# Designing a minibinder against CopZ

The target is the copper chaperone CopZ from Desulfotruncus.

Target sequence: MSEYNHMGVPVVKSVLFEVKGMNTPEDRINVMNAIHKYSGVLFIDVNMHEEKVKVDYDPNNITIGDMCRYIESENYIVDVLSDS

Starting minibinder: SLYNPPGKPVTVDLPKDKPIDLEKVADDIIKEAGLKLKSEEERRNILIAARLGLARMKKKGARVVAVMLLGNNITLVDEDDNLISVEIPPPAQ

In silico complex, binder last:
Amino acid sequence: MSEYNHMGVPVVKSVLFEVKGMNTPEDRINVMNAIHKYSGVLFIDVNMHEEKVKVDYDPNNITIGDMCRYIESENYIVDVLSDS
Amino acid sequence: SLYNPPGKPVTVDLPKDKPIDLEKVADDIIKEAGLKLKSEEERRNILIAARLGLARMKKKGARVVAVMLLGNNITLVDEDDNLISVEIPPPAQ
Repeated sequence: MSEYNHMGVPVVKSVLFEVKGMNTPEDRINVMNAIHKYSGVLFIDVNMHEEKVKVDYDPNNITIGDMCRYIESENYIVDVLSDS
Repeated sequence: SLYNPPGKPVTVDLPKDKPIDLEKVADDIIKEAGLKLKSEEERRNILIAARLGLARMKKKGARVVAVMLLGNNITLVDEDDNLISVEIPPPAQ
């Protein structure tokens, strides 16, 4: 469920994570894949040297807690810095 | 469908000194990934995701060096190894 499918119906929220342990290019892909495990994620912006990941998502399909669990399952340390 | 379970990404590198031709990039991704599209809408949705990702990279002032297909997502890589990933819209049913 994204803005290009149902304009004005879906609620798009943003979350900013700090994700420690992203040391290689493969780490950014691993984190991105963990978040994309389910649908409802519109945009992911990964910044490796700032150790930040910004996610725009549909809260009806995925929760912040889900994303944290998926990232942690790949042995990264995740913290929520802000959310909308 | 457009997407398979997670696996190796399909990557298309962008030329440094040429304008970005996202239609060619999408066609190269479809070919390299072996995608069997059921309609032009599916190709157009890949293009939509790529264009949205590029627009967001341009807003950040980031130079895109590669475009990847990873799962059901178009992912753009900038010259500093940062990523923007965009979900490919599903086709109308």

Every structure and outcome here is a computed prediction, untested by experiment.

## The binder's fourth strand

Binder Ile84, in the fourth strand, rests against target Asp45, while Pro89 sits in a loop with no steady contact. What happens with I84K and P89V? The candidate comes out behind in the prediction and finds no reliable pose. Lysine beside an aspartate looks attractive, but this site may prefer an uncharged side chain; either swap could be responsible.

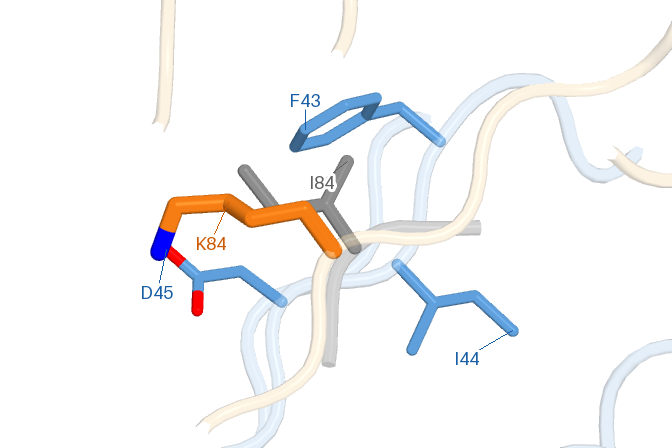
I84K beside target Phe43, Ile44 and Asp45, with the old side chain gray, the new one orange and target residues blue. Throughout, dashed lines are the polar contacts of just the one model drawn; the discussion ignores those that don't recur across predictions.

Binder Leu83 touches target Arg28 and Val46 and pairs its backbone with Val46; loop residue Pro90 makes no lasting contact. How do L83M and P90L fare? Predicted affinity hardly moves. Met83 keeps the backbone bond and shifts its packing to target Met32, which binder Ser85 stops touching, so contacts seem merely redistributed.

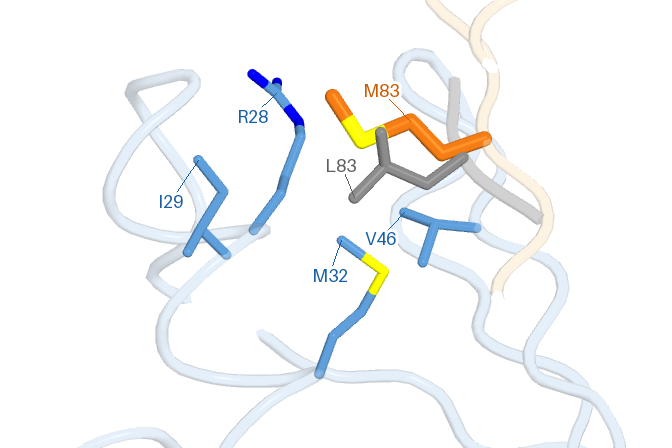
L83M among target Arg28, Ile29, Met32 and Val46.

Binder Asn73, in the third strand, and Ser85 both hydrogen-bond to target His36. Ser85 also touches target Met32 and pairs its backbone with Ile44. What about N73P with S85N? The modelled interaction gets much weaker, and the pose becomes uncertain. Proline cannot donate a hydrogen bond and disrupts strands, while asparagine may crowd serine's space.

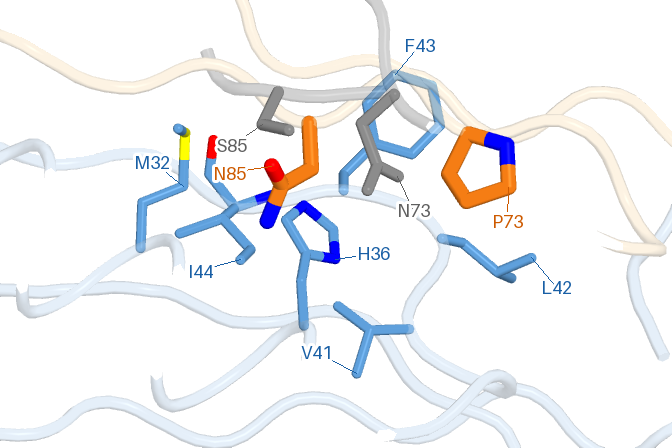
S85N and N73P, laid onto the baseline's pose, near target Met32, His36 and Ile44.

## The sheet facing target Met32

Binder Thr75, in the third strand, only grazes target Met32, and binder Glu32, in the first helix, has no steady partner. Do E32K and T75I change anything? The prediction is about level with the baseline. Ile75 now packs against the methionine and Lys32 stays free, but the extra contact brings no evident gain.

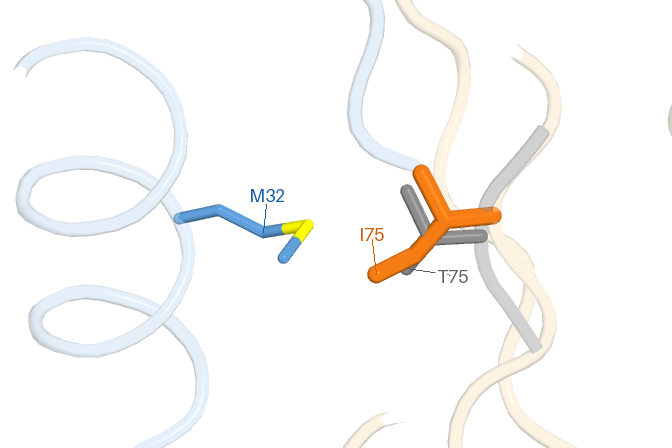
T75I next to target Met32.

Binder Leu70, in the second strand, lies against target Met32 and Asn33, with Leu83 on target Arg28 and Val46. Where do L70M and L83I leave us? Predicted affinity is essentially unchanged. Met70 touches target Ile29 and Met32, and Ile83 adds Met32 to its contacts. This patch apparently accepts several hydrophobic shapes.

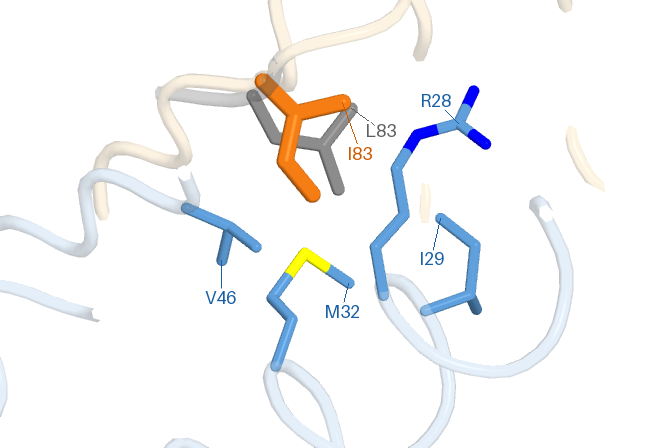
L83I with target Arg28, Ile29, Met32 and Val46.

Return to binder Ser85, against target Met32 and His36, and the free Pro90. What follows from S85F and P90H? This candidate falls behind in the prediction, with no dependable pose. Phenylalanine removes the hydroxyl that bonds to His36 and adds a bulky ring. Both larger replacements accompany a lost pose, suggesting a tight site, though neither comes alone.

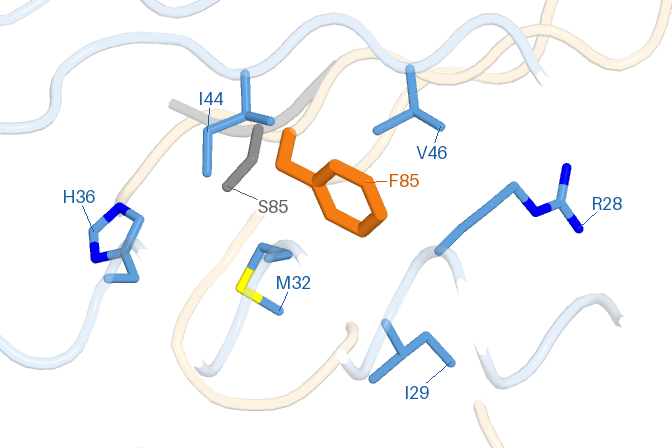
S85F near target Met32, His36, Ile44 and Val46.

Binder Asp80, in a loop, brushes target His49, and Ile84 lies on target Asp45. How does the binder take D80Q and I84Y? The modelled interaction is about as strong as before. Gln80 has no steady contact, and Tyr84 still packs on Asp45, so a ring seems to fit there. Binder Arg56 gains a salt bridge to Asp45 and Leu83 reaches target Met32, without clear benefit.

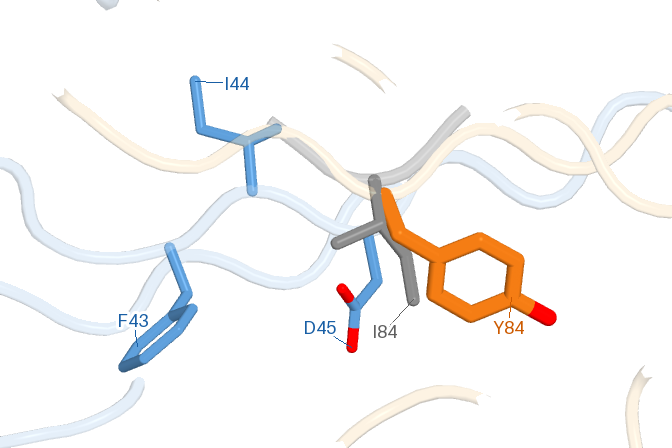
I84Y beside target Phe43, Ile44 and Asp45.

Binder Glu87 pairs its backbone with target Leu42, and Leu70 touches target Met32 and Asn33. What do L70I and E87L do? The candidate comes out ahead in the prediction and becomes the baseline. Leu87 keeps the backbone bond and packs against Leu42. Ile70 retains only Met32, which binder Leu83 now touches too. Better packing or removing a charge beside Leu42 could explain the gain, but the swaps cannot be separated.

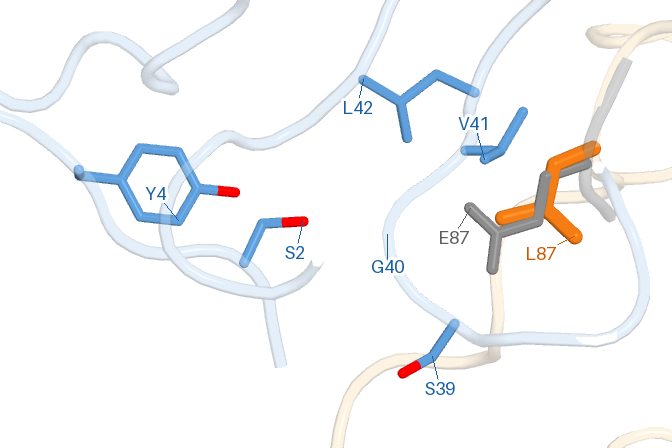
E87L near target Gly40, Val41 and Leu42.

## Around target Phe43 and Arg28

Binder Arg56, in the second helix, packs on target Phe43 and forms a salt bridge with target Asp56, though it lies near the like-charged target Lys54. Ile84 now touches target Phe43 and Asp45. What comes of R56Q and I84K? Predicted affinity is much lower, and no pose is trustworthy. Since both candidates carrying Lys84 lose their pose, it is the likelier culprit, perhaps because it displaces hydrophobic packing on Phe43.

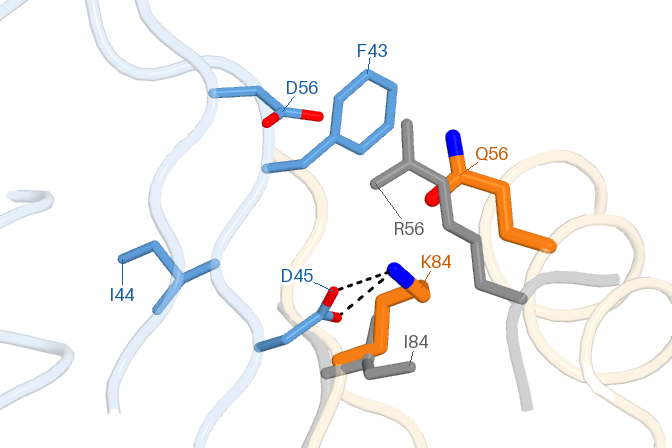
I84K and R56Q around target Phe43, Asp45 and Asp56.

Binder Val77, in the third strand, makes only a glancing contact with target Arg28. What does V77D do alone? The modelled interaction gets stronger, and the swap joins the baseline. Asp77 forms a salt bridge with Arg28, and binder Asn82 gains a backbone hydrogen bond to it. The credit belongs to this one swap, whose negative charge probably holds the arginine in place.

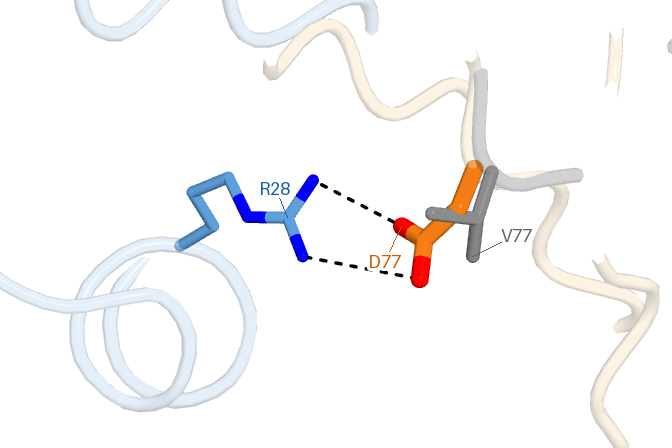
V77D facing target Arg28.

Binder Asp81 now only skims target Arg28 and Met48, while Leu83 nestles among target Arg28, Ile29, Met32 and Val46. And if we make D81K and L83M? The candidate lands far behind in the prediction, without a credible pose. Met83 was tolerated earlier, so suspicion falls on Lys81, whose positive charge could repel Arg28.

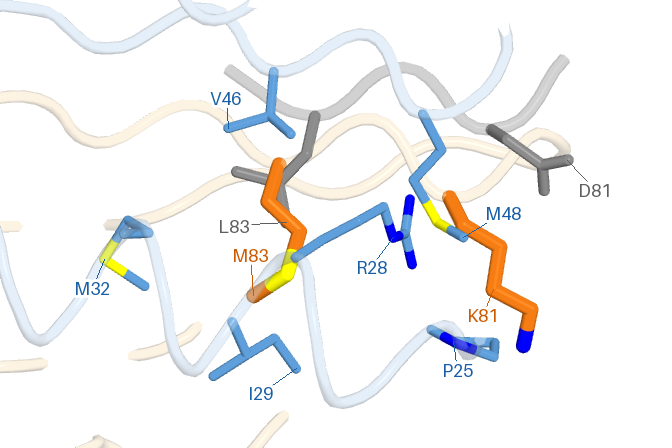
L83M and D81K, laid onto the baseline's pose, near target Arg28, Met32, Val46 and Met48.

In the binder's second helix, Leu52 no longer has a steady contact, and Arg56 retains only its packing on target Phe43. How do L52N and R56S turn out? Predicted affinity is higher, and both swaps are kept. Ser56 still touches Phe43 and Asn52 touches nothing consistently, so the contacts do not explain the gain. Evidently the design can do without arginine here.

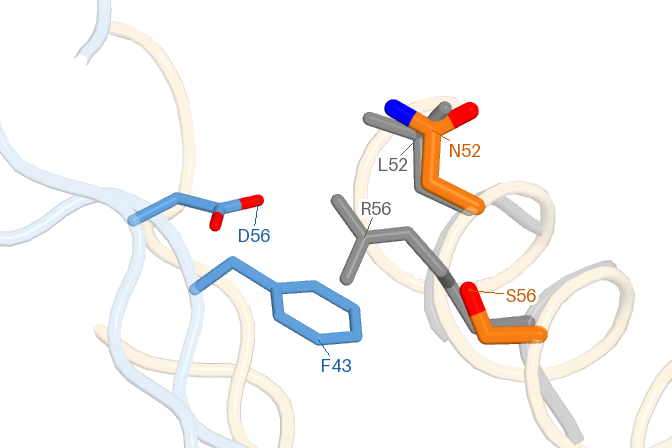
R56S and L52N near target Phe43 and Asp56.

## The strand pairing and its flanks

Binder Val86 packs on target Phe43, and Leu87 on target Leu42. What is the effect of V86R and L87R? The modelled interaction weakens. Both arginines keep those contacts, but binder Ser56 loses Phe43 and Asn73 loses its hydrogen bond to target His36. Two long, charged side chains on hydrophobic neighbours may unsettle the surrounding fit.

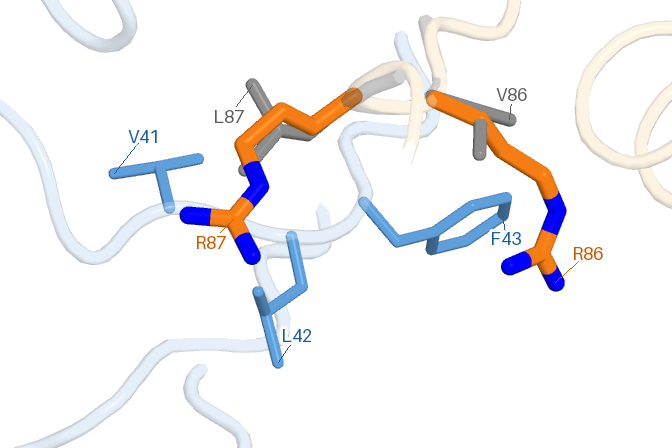
L87R and V86R against target Val41, Leu42 and Phe43.

Binder Lys60, in the second helix, forms a salt bridge with target Asp45, and Asn82 makes a backbone hydrogen bond with target Arg28. What about K60R with N82V? Predicted affinity drops sharply, leaving no convincing pose. Arginine preserves the charge but is bulkier, and valine may alter the backbone shape near Arg28. Either could be the cause.

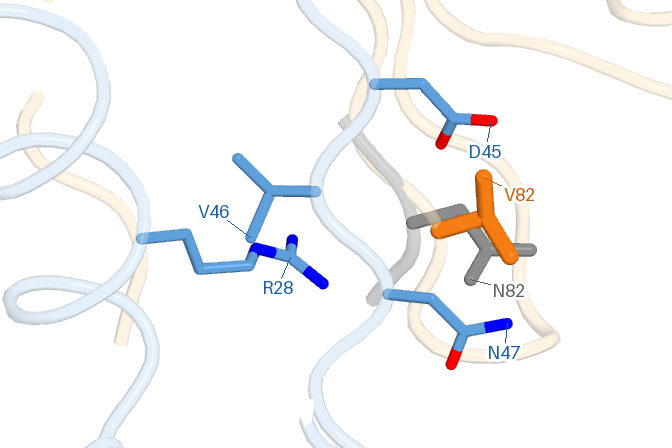
N82V near target Arg28, Asp45, Val46 and Asn47.

Take binder Lys60 again, paired with target Asp45, and Leu87, lying on target Leu42. Where do K60H and L87S lead? This candidate moves ahead in the prediction and is the new baseline. His60 hydrogen-bonds to Asp45 and packs against it, while Ser87 keeps both the backbone bond and the packing with Leu42. Binder Asp81 gains a hydrogen bond to target His49, and Leu83 loses its packing on target Val46. Neither swap is isolated, but position 87 seems not to need a large hydrophobic group.

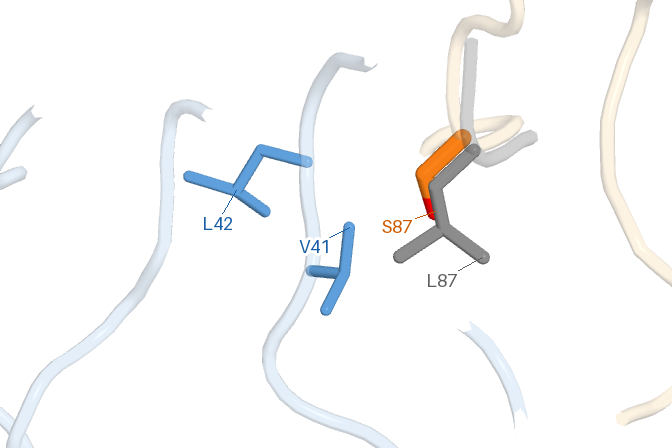
L87S beside target Val41 and Leu42.

Binder Asp80 still brushes target His49, and Ile84 covers target Phe43 and Asp45. Do D80E and I84M matter? The modelled interaction gets weaker. Both new residues keep the same partners, so the contacts offer no explanation. Flexible methionine may support the strand less well than isoleucine or tyrosine, though Glu80 could also contribute.

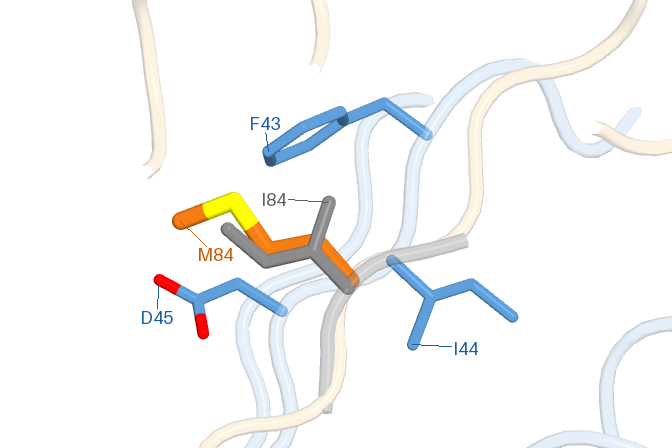
I84M against target Phe43, Ile44 and Asp45.

Binder Asn73 packs against target His36 and hydrogen-bonds to it. What does N73H bring? Predicted affinity stays about the same, and the baseline stands. His73 touches target His36 and Val41, but neither it nor binder Ser85 now hydrogen-bonds to His36. Broader packing may offset the lost bonds.

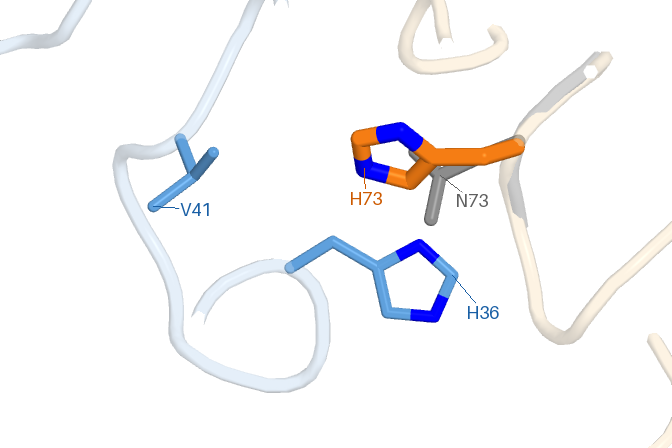
N73H near target His36 and Val41.

## What CopZ asks of a binder

The best design carries L52N, R56S, K60H, L70I, V77D and E87S. It comes out far ahead of the start in the prediction, with a confidently modelled interface.

Final sequence: SLYNPPGKPVTVDLPKDKPIDLEKVADDIIKEAGLKLKSEEERRNILIAARNGLASMKKHGARVVAVMLIGNNITLDDEDDNLISVSIPPPAQ

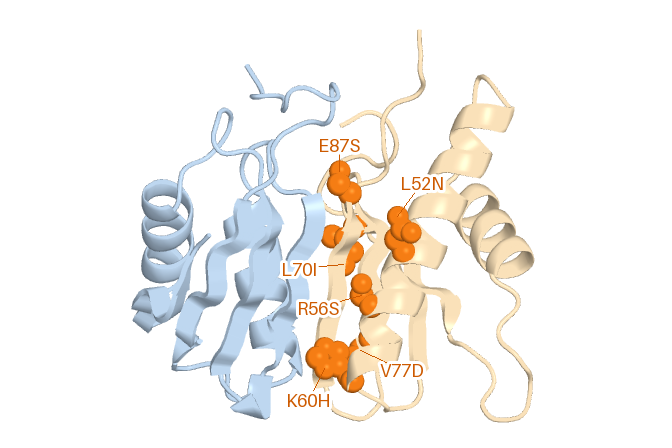
The final complex, target pale blue and binder pale orange, with side chains that differ from the start as orange spheres.

The predictions favor a binder strand that extends the target's sheet, with positions 83, 85 and 87 pairing backbones with target Val46, Ile44 and Leu42. On the side facing target Met32, they favor hydrophobic residues at binder positions 70 and 83, and a small serine at 85, which joins Asn73 in bonding to target His36. Around target Phe43 and Asp45, they favor binder Ile84 and Val86, with a small Ser56 and a hydrogen-bonding His60. Serine suffices at binder position 87.

The clearest single lesson is an acidic residue at binder position 77, facing target Arg28, with Asp81 retained nearby. The predictions argue against lysine at binder position 81 or 84, arginines at 86 and 87, larger side chains at 85 and proline at 73, although each of these warnings rests on paired swaps.